Interviewer: The target is the UPF0122 protein SAMN04488123_104190, or possibly one domain of it, with this sequence: MRMNALFDFYHPLLTEKQRNYLHLYYYDDYSLGEISENFNVSRQAVYDNIRRSEQVLEEYEAKLRLDERYRQRQQLYQKLREEADASTSPAFFSIIDALERSEE

The starting design is a 78-residue minibinder: MSPESEKRIIEKILELYEKLVMSADPGDLEHLFKVAGAVEGLVKIVSEGSDSPDIKAFAKRVLEKMKSILSDWLRRNS

Here is the predicted structure of the unmutated complex.
Amino acid sequence: MRMNALFDFYHPLLTEKQRNYLHLYYYDDYSLGEISENFNVSRQAVYDNIRRSEQVLEEYEAKLRLDERYRQRQQLYQKLREEADASTSPAFFSIIDALERSEE
Amino acid sequence: MSPESEKRIIEKILELYEKLVMSADPGDLEHLFKVAGAVEGLVKIVSEGSDSPDIKAFAKRVLEKMKSILSDWLRRNS
């Protein structure tokens, strides 16, 4: 999902509260109500924080484009695999595998 | 693989090289040199597997271009 991808790149730039709410919502599958009860705040306050945090992630991505550039490289790895045929050296595919692993 | 396919795959390898270098972290040159060498290796494999002298000549020009791209990046980031 897009928000998980942006969170993975940019979570170090969020406040601790923003990071905690987004992690609970997108990774731990907490509902707005469950977060609301855990932090003793209204559902609206939780929703507003999450929406603002999502906007912050999108602003970082608009400036830095880390996710976009990563996805462009993943598309190229896939295109290289598709263009190669059965006669292509196994070493070719081993190098692509190593490159993909280096991006994890 | 046909020469047309070999040319297209080498062109895509060059595009990958450009994107990897453009996204490189100046604080981790060891990683950059490792991935740059790996991508150059992809071009060499295609060239070595081709029976086309034109493809081998093209691959050589692409490898020279890749070295230029890396050198330019290092100059800007040193």

What site does it cover?

Designer: A mostly helical surface. Binder helix 1 lies along target residues Q72 to A84, a mix of polar and hydrophobic side chains, while helix 2 covers the target's hydrophobic F92, I95, I96 and L99. All structures and outcomes here are computed; none are measured. Each trial starts from the best design so far, the reference.

Interviewer: Where does L16V stand against the reference in predicted binding?

Designer: Far behind. L16, in binder helix 1, rests against target R73, L76 and Y77. The valine variant has no reliable bound structure, so I can only infer that the shorter side chain leaves that space underfilled.

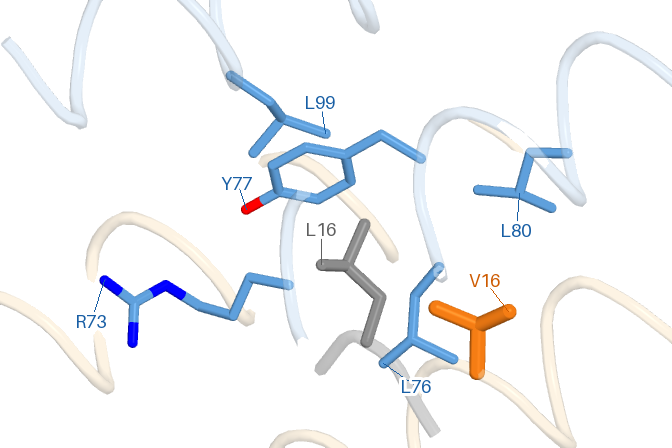
L16V near target R73, L76 and Y77, with the old side chain gray, the new one orange and target residues blue. The close-ups each come from a single predicted structure, whose polar contacts are dashed; the text follows the consensus of the predictions, so the two can differ.

Interviewer: Any predicted binding penalty from I69L?

Designer: Yes, a large one. Binder I69 sits in helix 3 and makes no lasting contact with the target, yet the variant cannot be placed with confidence. The contacts don't explain this result.

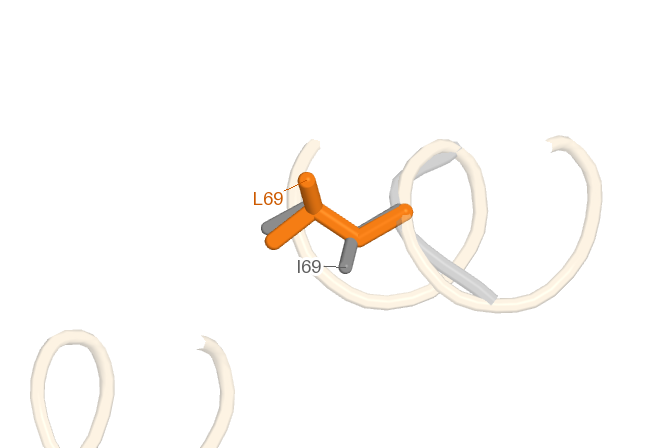
I69L laid onto the reference pose, with no target residue near enough to draw.

Interviewer: Suppose someone swaps in I13M, L16F and V35I. Is that an upgrade?

Designer: No, a steep predicted downgrade. The original residues meet target L80, the groove around L76, and L99, respectively. All three stay hydrophobic, yet no dependable complex emerges. Shape probably matters, though no single mutation can be blamed.

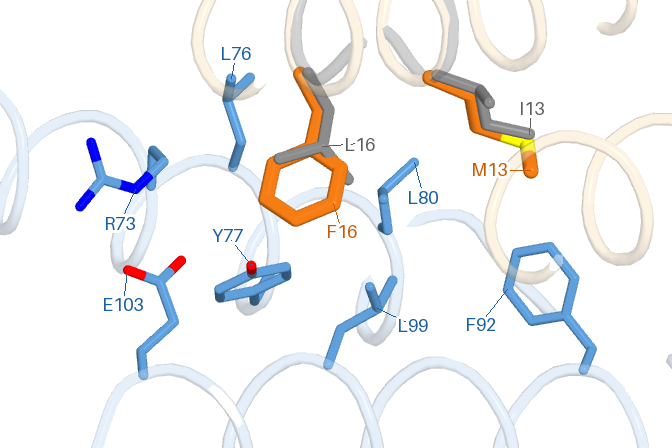
L16F and I13M laid onto the reference pose, near target R73, L76, Y77 and L80.

Interviewer: Where does a variant with E15T, K19H and H31D stand?

Designer: Far behind in the predictions, with its placement uncertain. In the reference, binder E15 and K19 lean on target L76, K19 hydrogen-bonds to target Q72, and H31 in helix 2 grazes target S102. Their separate contributions are unresolved.

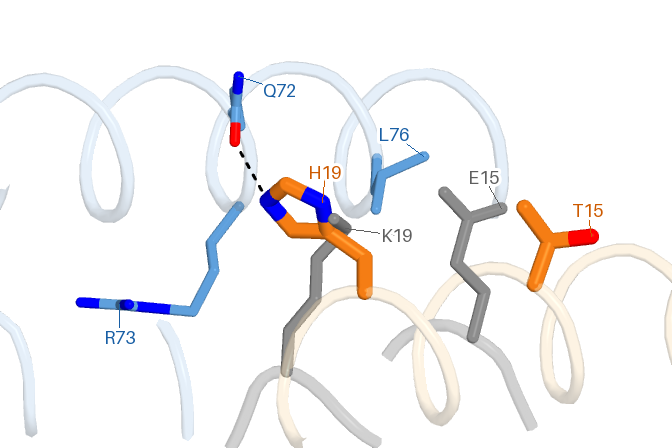
K19H and E15T beside target Q72, R73 and L76.

Interviewer: Any penalty from R8D, I13V and L42Y?

Designer: Yes, a heavy predicted penalty, and no clear binding arrangement. Binder R8 forms a salt bridge with target E83, which aspartate might repel. But the trial also shortens I13 beside target L80 and replaces L42, which nestles against target F92, I95 and I96.

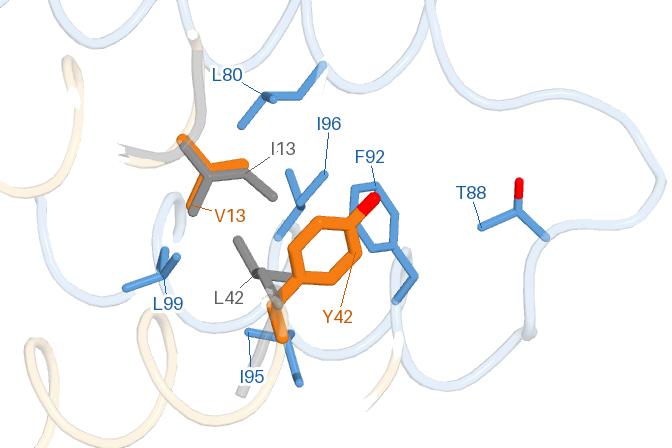
L42Y and I13V laid onto the reference pose, near target L80, F92, I95 and I96.

Interviewer: Would L20W, H31S and I45F be an upgrade?

Designer: No, a large computed downgrade. Binder L20 lies against target R73, and I45 against target A91 and F92. The rings may be too bulky there, but with H31S present and no trustworthy pose, that remains a guess.

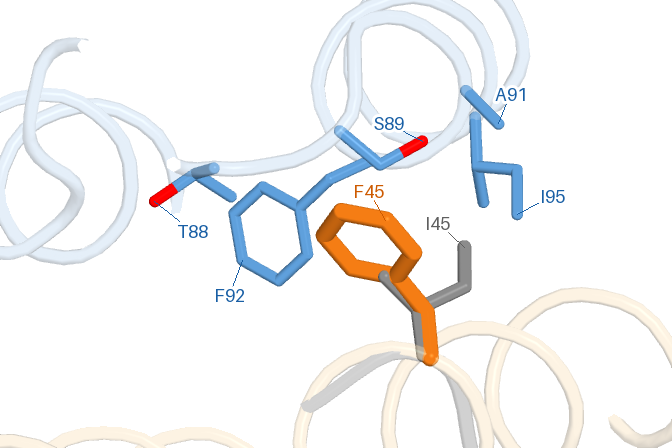
I45F laid onto the reference pose, near target A91, F92 and I95.

Interviewer: How does L42F alone compare with the reference?

Designer: It falls far behind in predicted binding, with no convincing complex. Leucine reaches from helix 2 into the space among target F92, I95 and I96. Phenylalanine is also hydrophobic, so the likely problem is fitting its rigid ring.

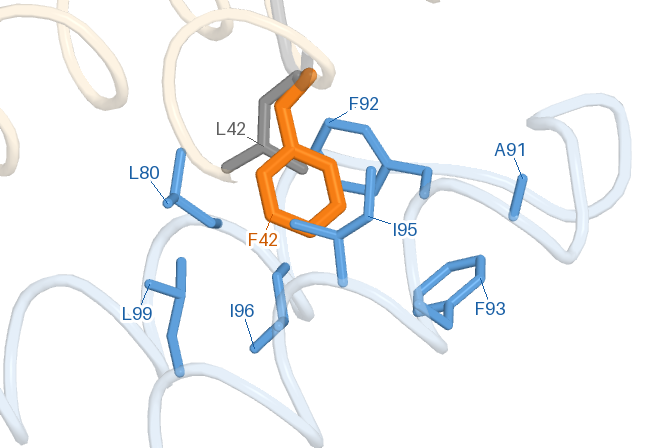
L42F laid onto the reference pose, among target F92, I95, I96 and L99.

Interviewer: Any penalty from combining L16F, L42F and I45W?

Designer: Yes, a severe one is predicted, and the pose is unresolved. Three aliphatic contacts become aromatic, two of them beside target F92. L42F does badly by itself, so this says little about the other two.

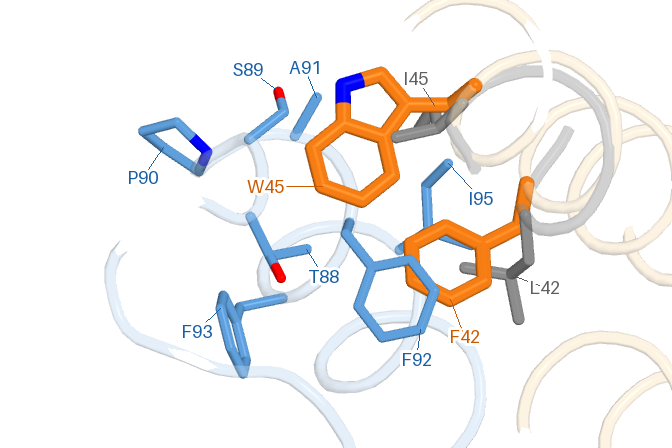
L42F and I45W laid onto the reference pose, near target A91, F92 and I95.

Interviewer: Suppose V46F goes in. An upgrade?

Designer: No, a major predicted downgrade, leaving no credible placement. V46, in binder helix 2, touches target F92. Aromatic rings can stack, but I infer that this spot lacks room for another.

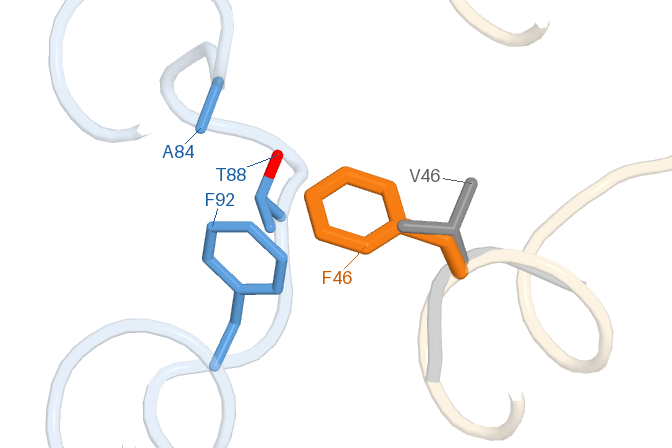
V46F laid onto the reference pose, near target A84, T88 and F92.

Interviewer: Where does L42K stand?

Designer: Far behind in modelled binding, again without a reliable structure. Lysine would bring a charge to target F92, I95 and I96, which offer nothing to balance it. Together with L42F, this suggests that both shape and nonpolar character count here.

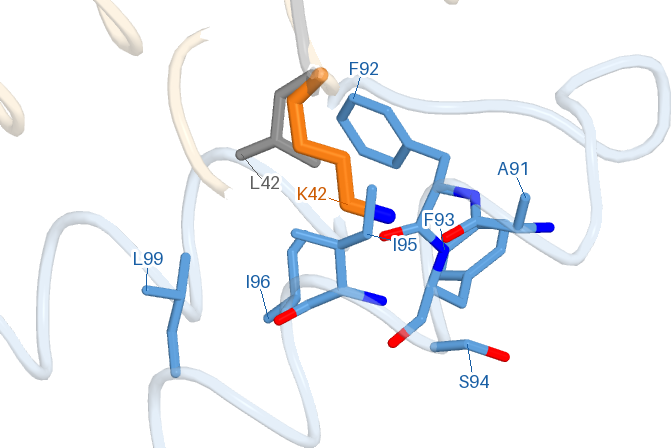
L42K laid onto the reference pose, among target F92, I95 and I96.

Interviewer: Any binding penalty from K12M?

Designer: None; it's a predicted bonus, and this variant becomes the reference. Lysine, in helix 1, contacts only target K79. Methionine keeps that contact and adds target L80 and E83, while binder K19 gains contact with target R73. A flexible, uncharged chain probably settles in better and avoids placing two positive charges together.

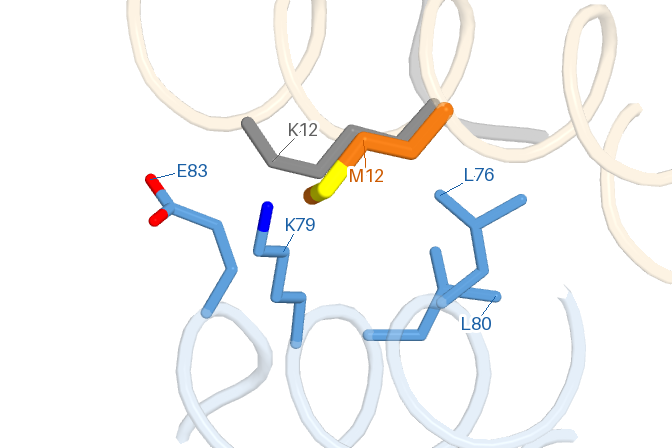
K12M against target L76, K79, L80 and E83.

Interviewer: Would adding M1T, I9W and L20V be an upgrade?

Designer: No, a sharp predicted downgrade. Binder W9 hydrogen-bonds to the target's L80 backbone and adds contacts with A84 and T88. Meanwhile, V20 only brushes target R73, and T1 keeps little of methionine's already faint contact. The cause isn't isolated, but extra contacts at one position clearly don't guarantee a better design.

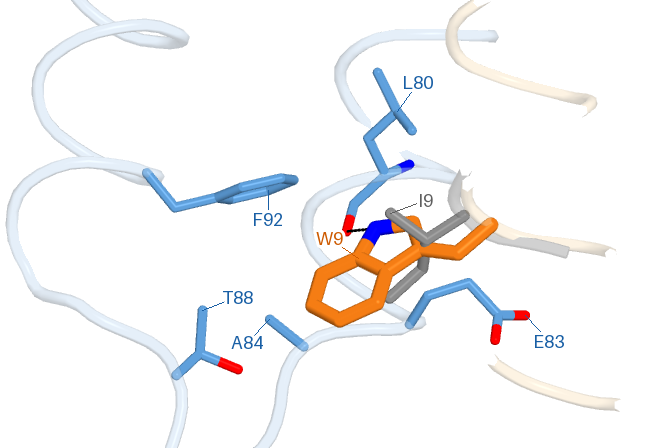
I9W among target L80, E83, A84, T88 and F92.

Interviewer: Where do M22Y, L42I and V46Y leave the design?

Designer: Far behind the reference, by prediction. Binder I42 still meets target F92 and I95 but loses I96. The tyrosines at 22 and 46 only skim target R69 and F92, where their predecessors sit snugly, and binder K19 loses target R73. Looser packing on both helices is a plausible cause.

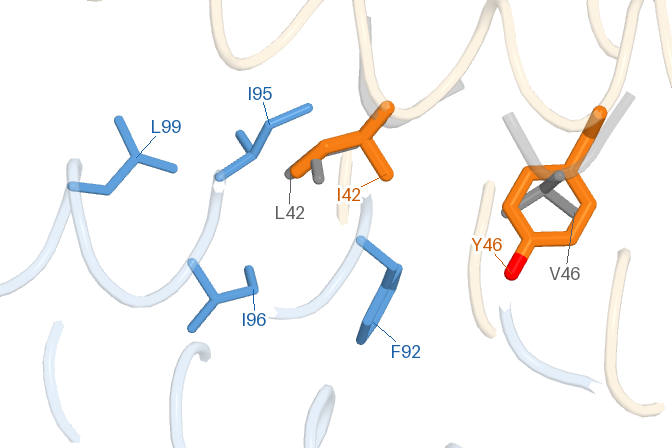
L42I and V46Y near target F92, I95, I96 and L99.

Interviewer: Any penalty from L20N?

Designer: Yes, a predicted penalty, though smaller than the previous trial's. Leucine rests on target R73, whereas asparagine hardly reaches R73 or E103, and binder K19 also loses its R73 contact. Arginine has a nonpolar stem, which leucine probably covers better.

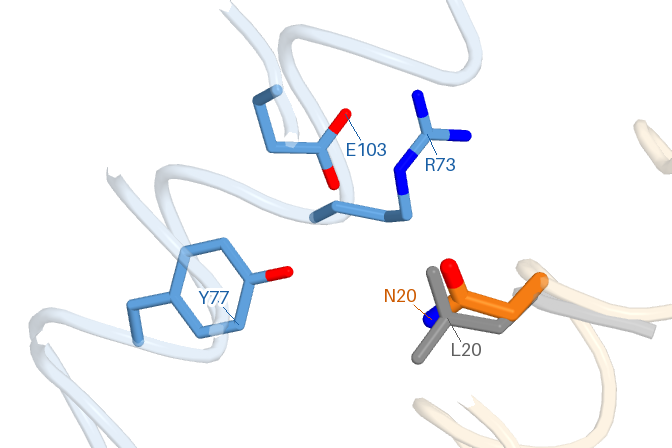
L20N near target R73, Y77 and E103.

Interviewer: Suppose someone swaps in K44R. An upgrade?

Designer: No, more of a wash in the predictions, so K44 stays. This helix 2 position keeps its positive charge, and neither side chain consistently reaches the target.

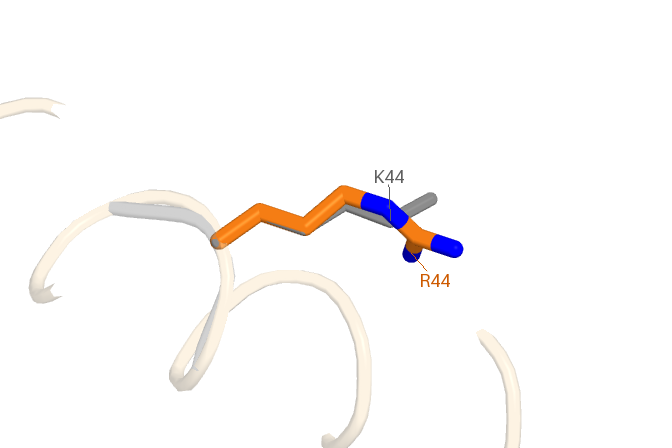
K44R, with no target residue close enough to draw.

Interviewer: Where does I9K stand?

Designer: Far behind in predicted binding. I9, in binder helix 1, touches both E83 and F92 of the target, while lysine keeps only E83. An opposite charge nearby apparently cannot make up for the lost hydrophobic contact.

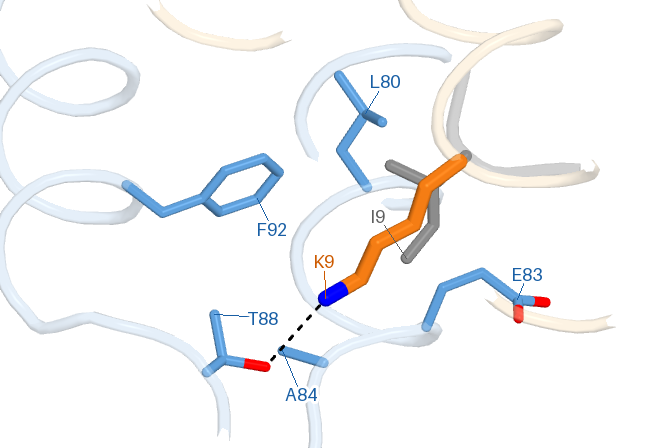
I9K near target L80, E83 and F92.

Interviewer: Any penalty from I13A, K19S and V39I?

Designer: None; it's a predicted bonus, and all three join K12M in the reference. Binder S19 gives up lysine's contacts with target Q72 and L76, but hydrogen-bonds to the target's R69 backbone and to R73, which its own backbone also bonds to. A13 nearly loses target L80, and I39 stays on target L99. Elsewhere, binder R8, I9 and H31 gain packing against target E83, L80 and S102, respectively. Smaller side chains may let helix 1 sit closer, but the credit belongs to the set.

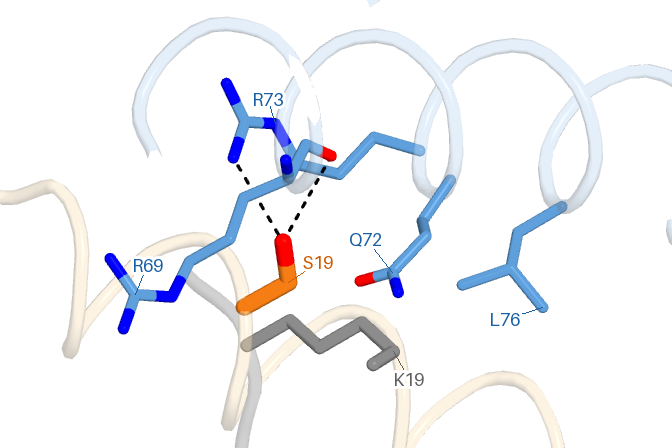
K19S beside target R69, Q72, R73 and L76.

Interviewer: Would M12W be an upgrade?

Designer: No, predicted binding is about level, so methionine stays. Both side chains meet target L76, K79, L80 and E83. The position seems to accept extra bulk without rewarding it.

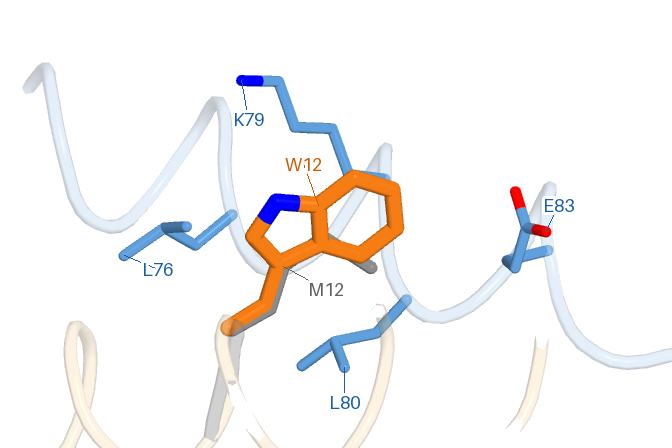
M12W against target L76, K79, L80 and E83.

Interviewer: Which design comes out best overall?

Designer: The one carrying K12M, I13A, K19S and V39I. It has a confidently modelled interface and is predicted to bind far better than the start: MSPESEKRIIEMALELYESLVMSADPGDLEHLFKVAGAIEGLVKIVSEGSDSPDIKAFAKRVLEKMKSILSDWLRRNS

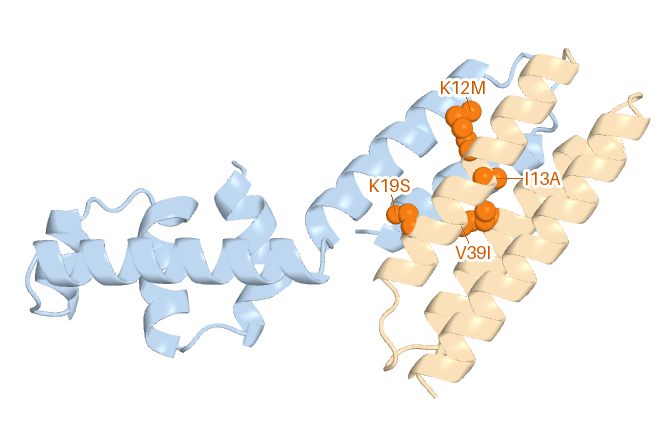
The whole final complex, with the target pale blue, the binder pale orange and side chains that differ from the start as orange spheres.

Interviewer: So what does this target want from a binder?

Designer: On helix 1, the predictions favor hydrophobic side chains: isoleucine at 9 against target L80 and F92, methionine or tryptophan at 12 over target L76 to E83, and leucines at 16 and 20 by target R73. Polar residues flank them, with binder S5 and R8 engaging target E83, and S19 and S23 hydrogen-bonding to target R73. The support for S19 comes only in company with A13 and I39.

On helix 2, they favor aliphatic side chains: V35, A38 and I39 around target L99, I45 and V46 on target F92, and leucine at 42 among target F92, I95 and I96. They argue against lysine at 9 or 42, phenylalanine at 42 or 46, valine at 16 and asparagine at 20. They also favor keeping the binder's I69, even though it lies away from the interface.